# Side-chain edits in a minibinder against a PucR helix-turn-helix domain-containing protein

The binder covered a largely nonpolar surface of its target, a PucR C-terminal helix-turn-helix domain-containing protein from Actinomycetes. This surface comprised several strands, the helices flanking them and their connecting loops. Binding was never measured, and every structure and outcome here came from computational prediction.

Target sequence: MHCYRHESPTGDVLIVQPPARTADPPRPVLAALAGVRCGVSPVVAGLSQAPRAVRLASAAAGASRAGAGPRRLEDAWLDVFVAGSRELAAELAHQVLGPLSALGEAEGERLLETVRTHLAGSGSVADTATALYCHRNTVQHRFARFRELTGRDVRVPEDAAVVALALRAADALS

Starting binder, 81 residues: QRPSILNWEFMVIVIRADDDGDFELAKAVLEKLMRKFGIGSIDDLLEEAKALREENDDDDDEDEEIEEAFDALVELLEEFQ

Predicted structure:
């Protein structure tokens, strides 16, 4: 295993040879970095690519939480884009989720739980209802209510993507 | 077998130490890696690039690739000053 390190006051950079043409770091490196906030670049070829790979790994690290261990860029795209501009993240969360502030705390929490469950699942109303232990009609009503307040219907793919980003942005700001 | 720095496939891992606790954790982990796996320094790669520059002064295409590798390593070291 070939691994090279540069140490700095703000953090460390490792240049690591991947095993056998994979996108994964070597397992000893993963084990040693378990619980350490870090980002992993894609595999690149030739040392002329090192500055670009550092910037990509830095973006993935910026999207990571303390204690999460190594985060690969390709597993982190939504969080990377949210982390890329605090101002845009705040505006996105405000425009999409701000209308929910007119609700009582309990109703707002129920709508968000239903939306988060749907976005994390298959995109099926039936599967969402099953995961929430409620009737399909309840889920449909909550989505209609969410649309009424936010203008976004999470059953529509583009709206679901915008809402998913807004929720990631709200989580990153809290 | 030593990889050629001109064709080497690699990935970068960036470790962030945002406060004193994160810094001590990262330092302890990296010291463990160094003892266990014999990790080199990026300065060693820079010395290899310098050696290639001195050996390959007549091949324009390889000279350019060696200079690009050298410049990239210098840029990397400067970026993390």
């Amino acid at each position: 295993m070939h691994c090279y390190r540069h140490e700095s006051p703000t953090g460390d950079v490792l240049i690591v040879q991947p095993p056998a043409r994979t996108a994964d770091p070597p397992r000893p490196v993963l084990a040693a970095l378990a619980g350490v906030r870090c980002g992993v670049s894609p595999v690149v070829a030739g040392l002329s690519q090192a500055p670009r790979a550092v910037r990509l790994a830095s973006a993935a690290a910026g999207a990571s939480r303390a204690g999460a261990g190594p985060r690969r860029l390709e597993d982190a795209w939504l969080d990377v884009f949210v982390a890329g501009s605090r101002e845009l993240a705040a505006e996105l969360a405000h425009q999409v989720l701000g209308p929910l502030s007119a609700l009582g705390e309990a109703e707002g929490e129920r709508l968000l739980e239903t939306v988060r469950t749907h976005l994390a699942g298959s995109g099926s109303v039936a599967d969402t209802a099953t995961a929430l232990y409620c009737h399909r009609n309840t889920v449909q009503h909550r989505f209609a209510r969410f649309r009424e307040l936010t203008g976004r219907d999470v059953r529509v793919p583009e709206d679901a993507a915008v809402v998913a980003l807004a929720l990631r942005a709200a989580d990153a700001l809290s | 077998q030593r990889p050629s720095i001109l064709n080497w496939e690699f990935m970068v891992i960036v470790i962030r130490a945002d406060d004193d606790g994160d810094f001590e954790l990262a330092k302890a982990v990296l010291e463990k890696l160094m003892r266990k796996f014999g990790i080199g320094s990026i300065d060693d790669l820079l010395e290899e690039a310098k050696a290639l520059r001195e050996e390959n002064d007549d091949d324009d295409d390889e000279d350019e690739e060696i200079e690009e590798a050298f410049d990239a390593l210098v840029e990397l070291l400067e970026e993390f000053q």

The binder's only strand lay between two target strands, hydrogen bonding through its backbone to D12, L14 and V16 on one side and G39 and S41 on the other. The loop before it ran along target V44 to L47, the loop after it reached target R37, and the binder's helices covered the surroundings. Each mutant was built on and compared with the template, the best design up to that point, initially the starting binder.

## 1. N7->E and L73->I

Binder loop residue N7 grazed target G46, while L73, in the third helix, rested against target L47. The binder with both edits was predicted to roughly match the template, which was retained. E7 brushed target A45 and G46, and I73 kept only a marginal contact with L47. This suggested that close packing at position 73 was dispensable, although the edits were not separated.

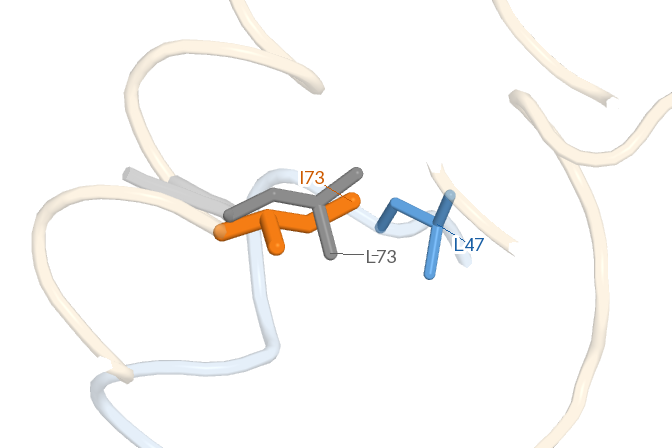
L73->I beside target L47, with the old side chain gray, the new one orange and target residues blue, as in all close-ups. Dashes in these pictures mark polar contacts in a single prediction; some don't hold up in repeat predictions, and the text doesn't count them.

## 2. F10->I

F10, in the loop before the binder's strand, lay against target I15, V44, G46, L47 and A50, and its backbone bonded to V44. Modelling placed F10->I about level with the template, and it was not adopted. Isoleucine kept all these contacts, so this nonpolar patch apparently did not require an aromatic ring.

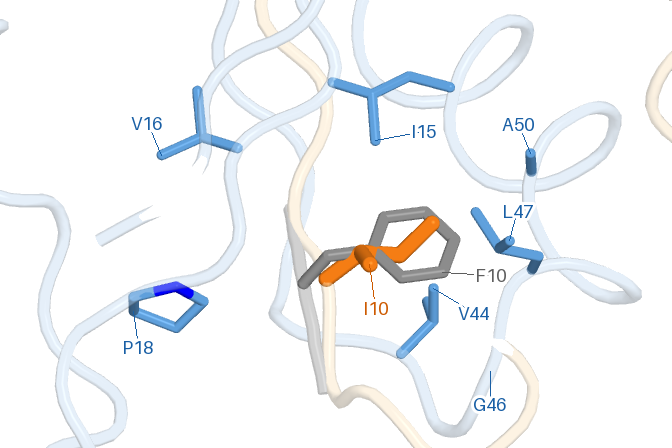
F10->I among target I15, V44, G46, L47 and A50.

## 3. M11->A and R16->W

Binder strand residue M11 touched target V16, A23, D24 and P25, and loop residue R16 made a backbone hydrogen bond to target R37. This mutant showed essentially no change in predicted affinity, and the template stood. Both positions kept their backbone bonds. A11 now touched target P26 and V43, while W16 lay against R37, A61 and G62. The large indole may have offset the loss of methionine, or each edit may have mattered little.

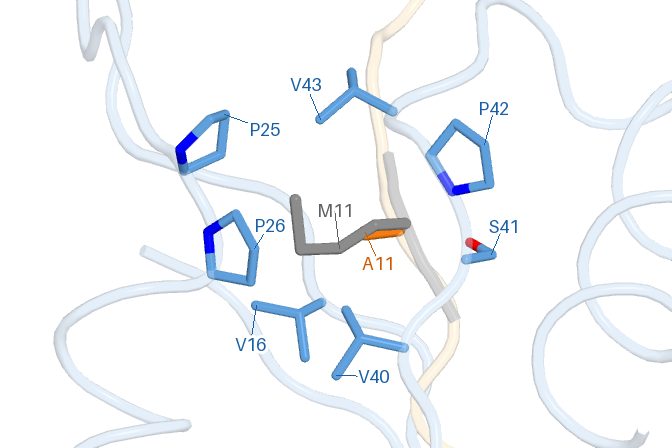
M11->A near target V16, P25, P26 and V43.

## 4. A17->P and D18->E

In the loop after the binder's strand, A17 shared a backbone hydrogen bond with target T10, and D18 formed a salt bridge with target R37. The computed effect of the two edits on binding was favorable, and this mutant became the template.

P17, lacking an amide hydrogen, gave up the T10 bond and only skimmed target T10, G11 and R37. E18 kept the salt bridge and added packing against target R37 and A66, while binder R16 gained another hydrogen bond to R37. Proline may have stiffened the loop, and the longer acid may have fitted the arginine better, but neither could be credited alone.

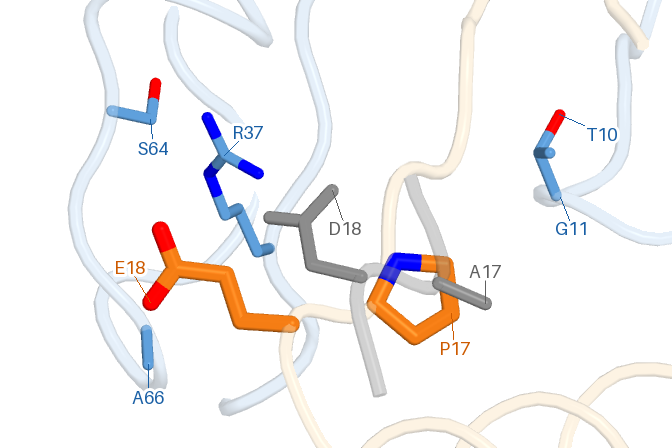
D18->E and A17->P beside target T10, G11, R37 and A66.

## 5. R16->H

Binder R16 now hydrogen bonded to the backbone of target R37 and touched target A61. Once R16->H was made, the modelled interaction was weakened, and the edit was dropped. Histidine still bonded to R37 and lay against it, but no longer reached A61. Binder V14 also lost target A61, and E18 lost A66. Since arginine and the tryptophan of mutant 3 both reached A61, side-chain length may have mattered more than charge.

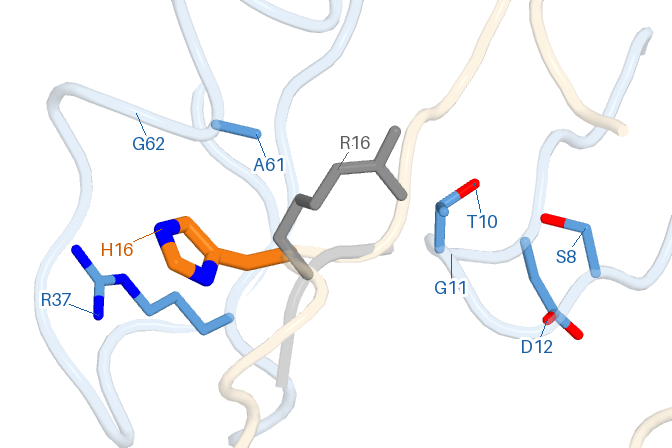
R16->H near target D12, R37, A61 and G62.

## 6. F10->M and L77->Q

Binder F10 occupied the patch around target I15 and L47, and L77, in the third helix, contacted target H6, V13 and V54. The doubly edited binder was expected to bind about as well as the template, and did not replace it. M10 kept the phenylalanine's contacts except G46, whereas Q77 merely grazed H6. Position 10 again seemed to accept a different hydrophobic residue, and the packing of L77 appeared to contribute little.

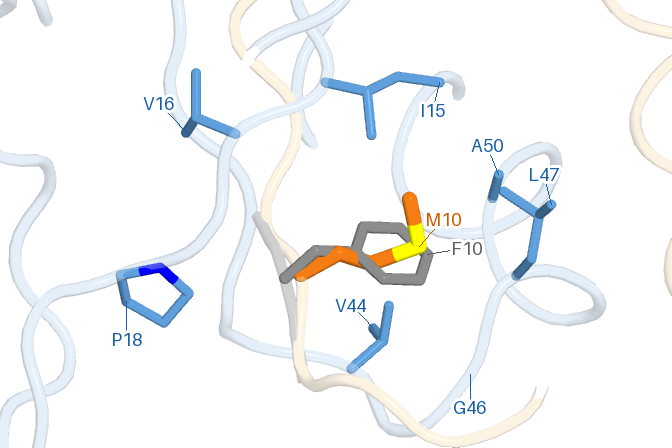
F10->M among target I15, V44, G46, L47 and A50.

## 7. D22->E

D22, in the binder's first helix, made only a glancing contact with target A66. The prediction placed D22->E far above the template, and the mutant took over that role, carrying P17 and E18 with it.

E22 formed a salt bridge with target R37. The extra methylene probably brought the carboxylate within reach of the arginine, giving it a second acidic partner alongside binder E18. Far along the chain, binder R2 also gained hydrogen bonds to target H2 and Y4, although their contribution was uncertain.

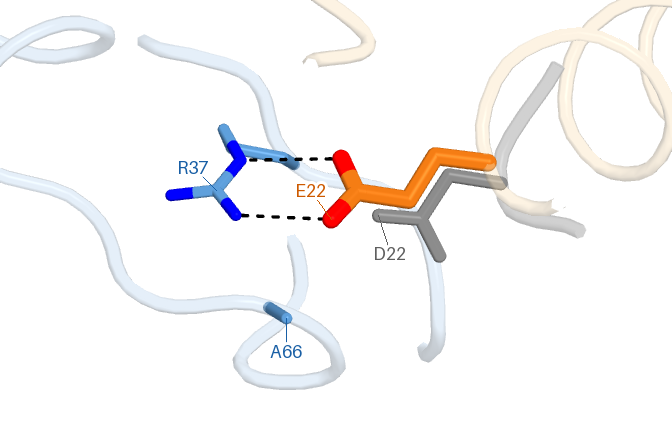
D22->E with target R37 and A66.

## 8. I13->F

I13, in the middle of the binder's strand, bonded to the backbone of target L14 and nestled among L14, V16, P25, L33, C38 and V40. I13->F gave a loss in predicted affinity and was discarded. The ring reached target V29 and P70 but left P25, and binder M11 lost its packing against target V16 and V40. Phenylalanine may have crowded a site already well filled by isoleucine, whose branched side chain also suits a strand.

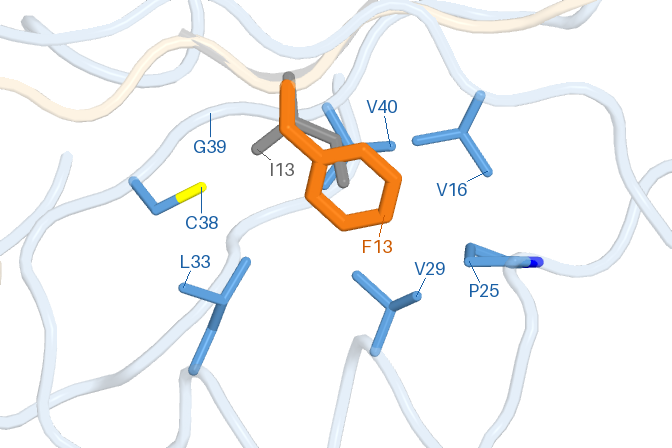
I13->F among target V16, P25, V29, L33, C38 and V40.

## 9. E22->L and L30->F

In the binder's first helix, E22 held its salt bridge with target R37, and L30 lay against target R5, D12 and L14. The computed effect of this pair was strongly unfavorable, and the template was kept.

L22 lost the bridge and only brushed target G35, while F30 retained R5 and L14 but not D12. The contacts of binder R2 with target H2 and Y4 also disappeared. In light of mutant 7, removing the carboxylate was the likeliest cause, though the bulkier F30 could have contributed.

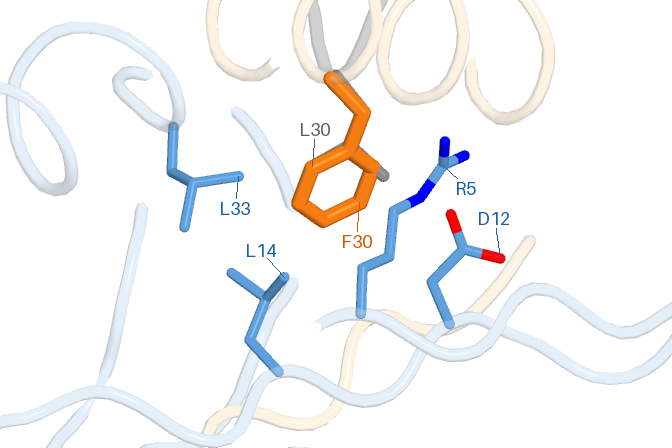
L30->F beside target R5, D12, L14 and L33.

## 10. W8->Q

Binder loop residue W8 lay against target Y4, I15, Q17 and L47, hydrogen bonded to Q17, and made a backbone bond to G46. With W8->Q, the predicted interaction was undermined, so tryptophan stayed. Only the backbone bond survived at this position, and binder R2 again lost its contacts. Glutamine presumably could not replace the broad indole surface covering this mostly nonpolar site.

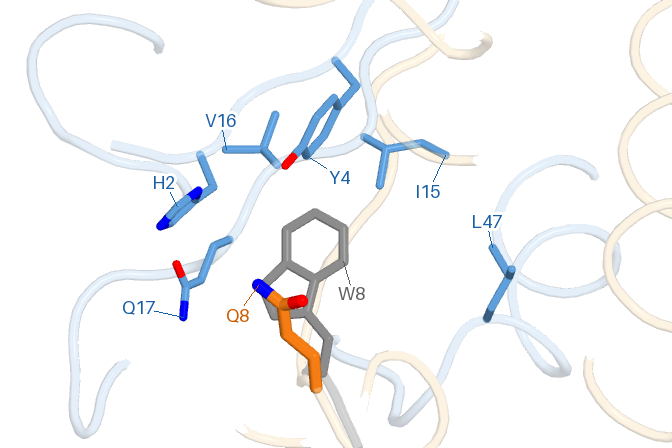
W8->Q near target Y4, I15, Q17 and L47.

## 11. A69->L

A69, in the binder's third helix, sat at the fringe of target L47 and S48. The binder with A69->L was predicted to underperform the template and was set aside. Leucine made fuller contact with both residues, while binder R2 lost its hold on the target. The added packing did not explain the outcome, though a larger side chain may have been awkward to accommodate here.

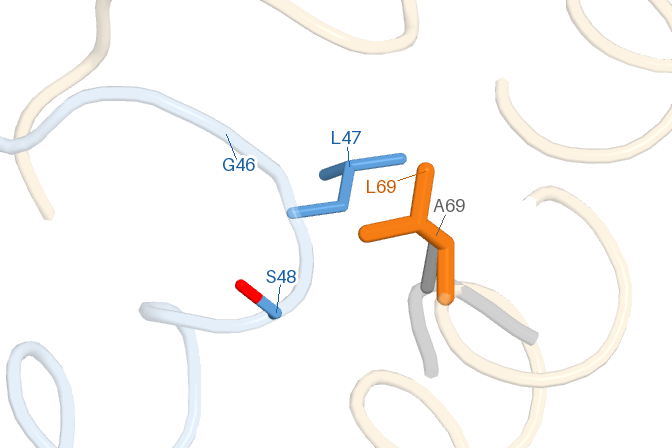
A69->L beside target G46, L47 and S48.

## 12. M11->L

In the current template, binder strand residue M11 touched target V16, D24, P25, V40 and V43. Modelling put M11->L below the template, and methionine was retained. Leucine kept the backbone bond to V16 but lost D24 and V40, and the binder's R2 contacts were again absent. Its branched shape may have fitted less well than flexible methionine. Lost packing alone was an incomplete explanation, since alanine had been tolerated alongside R16->W in mutant 3.

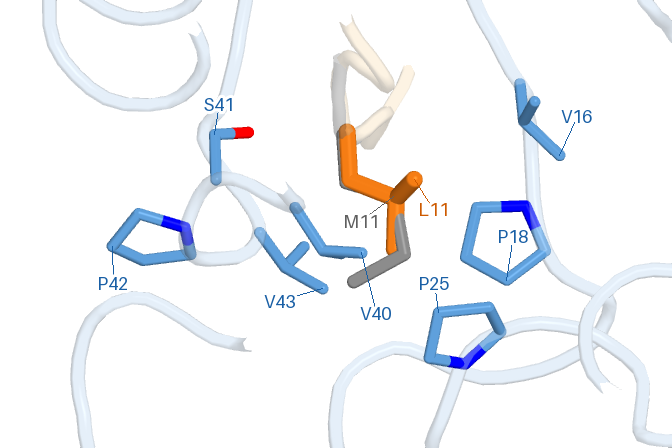
M11->L among target V16, P25, V40 and V43.

## 13. F10->I and V12->A

Binder F10 contacted target I15, V44, G46, L47 and A50. Strand residue V12 bonded to the backbone of target S41 and faced helix residues A53, V54 and A57. The mutant showed no clear change in predicted affinity and was not carried forward.

I10 lost only G46, A12 lost only A57, and both kept their backbone bonds. The binder's R2 contacts vanished here too, without evident cost, so their loss was a doubtful explanation for the earlier declines.

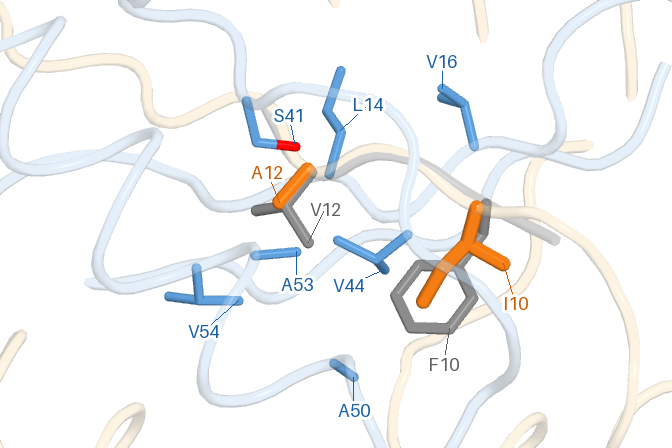
F10->I and V12->A near target S41, V44, A50, A53 and V54.

## 14. V12->A

This edit was next made alone, shortening the binder valine that touched target A53, V54 and A57. Its computed effect on binding was neutral, leaving the template unchanged. Alanine again kept the S41 bonds and lost A57, while binder V14 picked up target V54. Backbone pairing probably mattered more here than side-chain bulk.

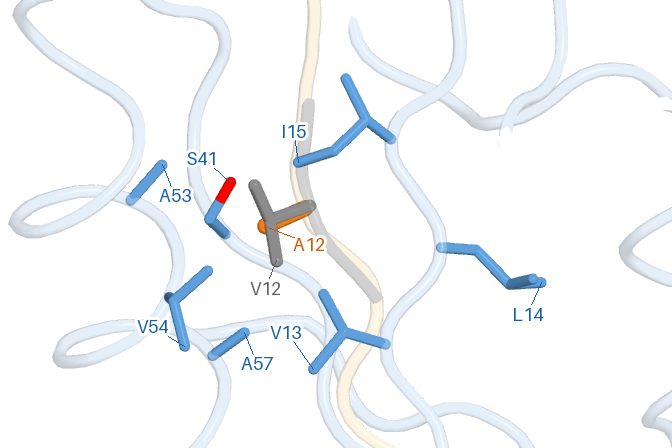
V12->A with target S41, A53, V54 and A57.

## 15. I5->L

I5, in the binder's N-terminal loop, rested on target L47 and shared a backbone hydrogen bond with it. Once I5->L was made, the modelled interaction was weakened, and the edit was rejected. Leucine preserved both contacts. Binder R2 lost its contacts again, but given mutant 13, the interface offered no clear reason for the decline.

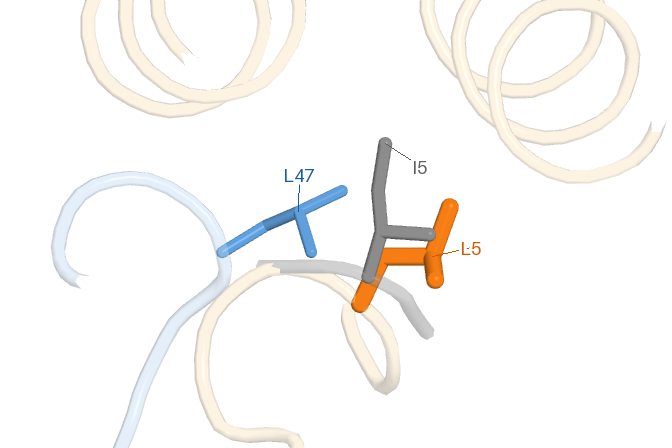
I5->L against target L47.

## Final design and target preferences

The best design was mutant 7, carrying A17->P, D18->E and D22->E. It was predicted to bind far better than the starting binder, with a confidently modelled interface.

Final binder: QRPSILNWEFMVIVIRPEDDGEFELAKAVLEKLMRKFGIGSIDDLLEEAKALREENDDDDDEDEEIEEAFDALVELLEEFQ

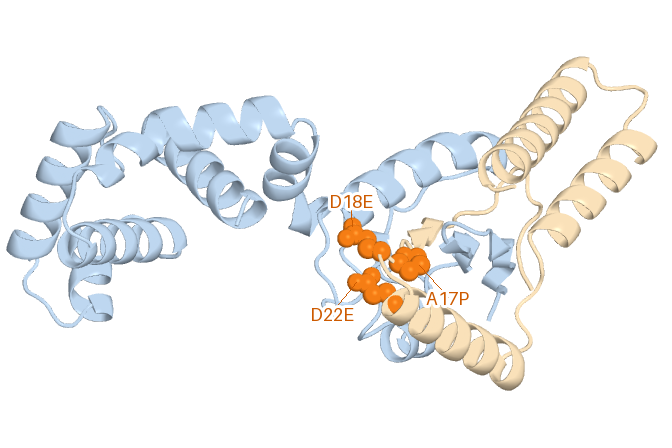
The final complex, with the target pale blue, the binder pale orange and side chains that differ from the start as orange spheres.

The predictions favored a binder strand paired between the target's strands, followed by acidic side chains long enough to reach target R37. Glutamate at binder position 22 had the clearest support, while P17 and E18 were supported only as a pair. The nonpolar surface was best served by tryptophan at binder position 8, methionine at 11 and isoleucine at 5 and 13, with a long side chain at 16 and a small one at 69.

Binder position 10 accepted phenylalanine, isoleucine or methionine, and position 12 accepted valine or alanine. The models argued against replacing the acid at 22 with a hydrophobic residue, trading W8 for glutamine, shortening R16 to histidine, swapping in leucine at 5 or 11, or adding bulk at 13 or 69.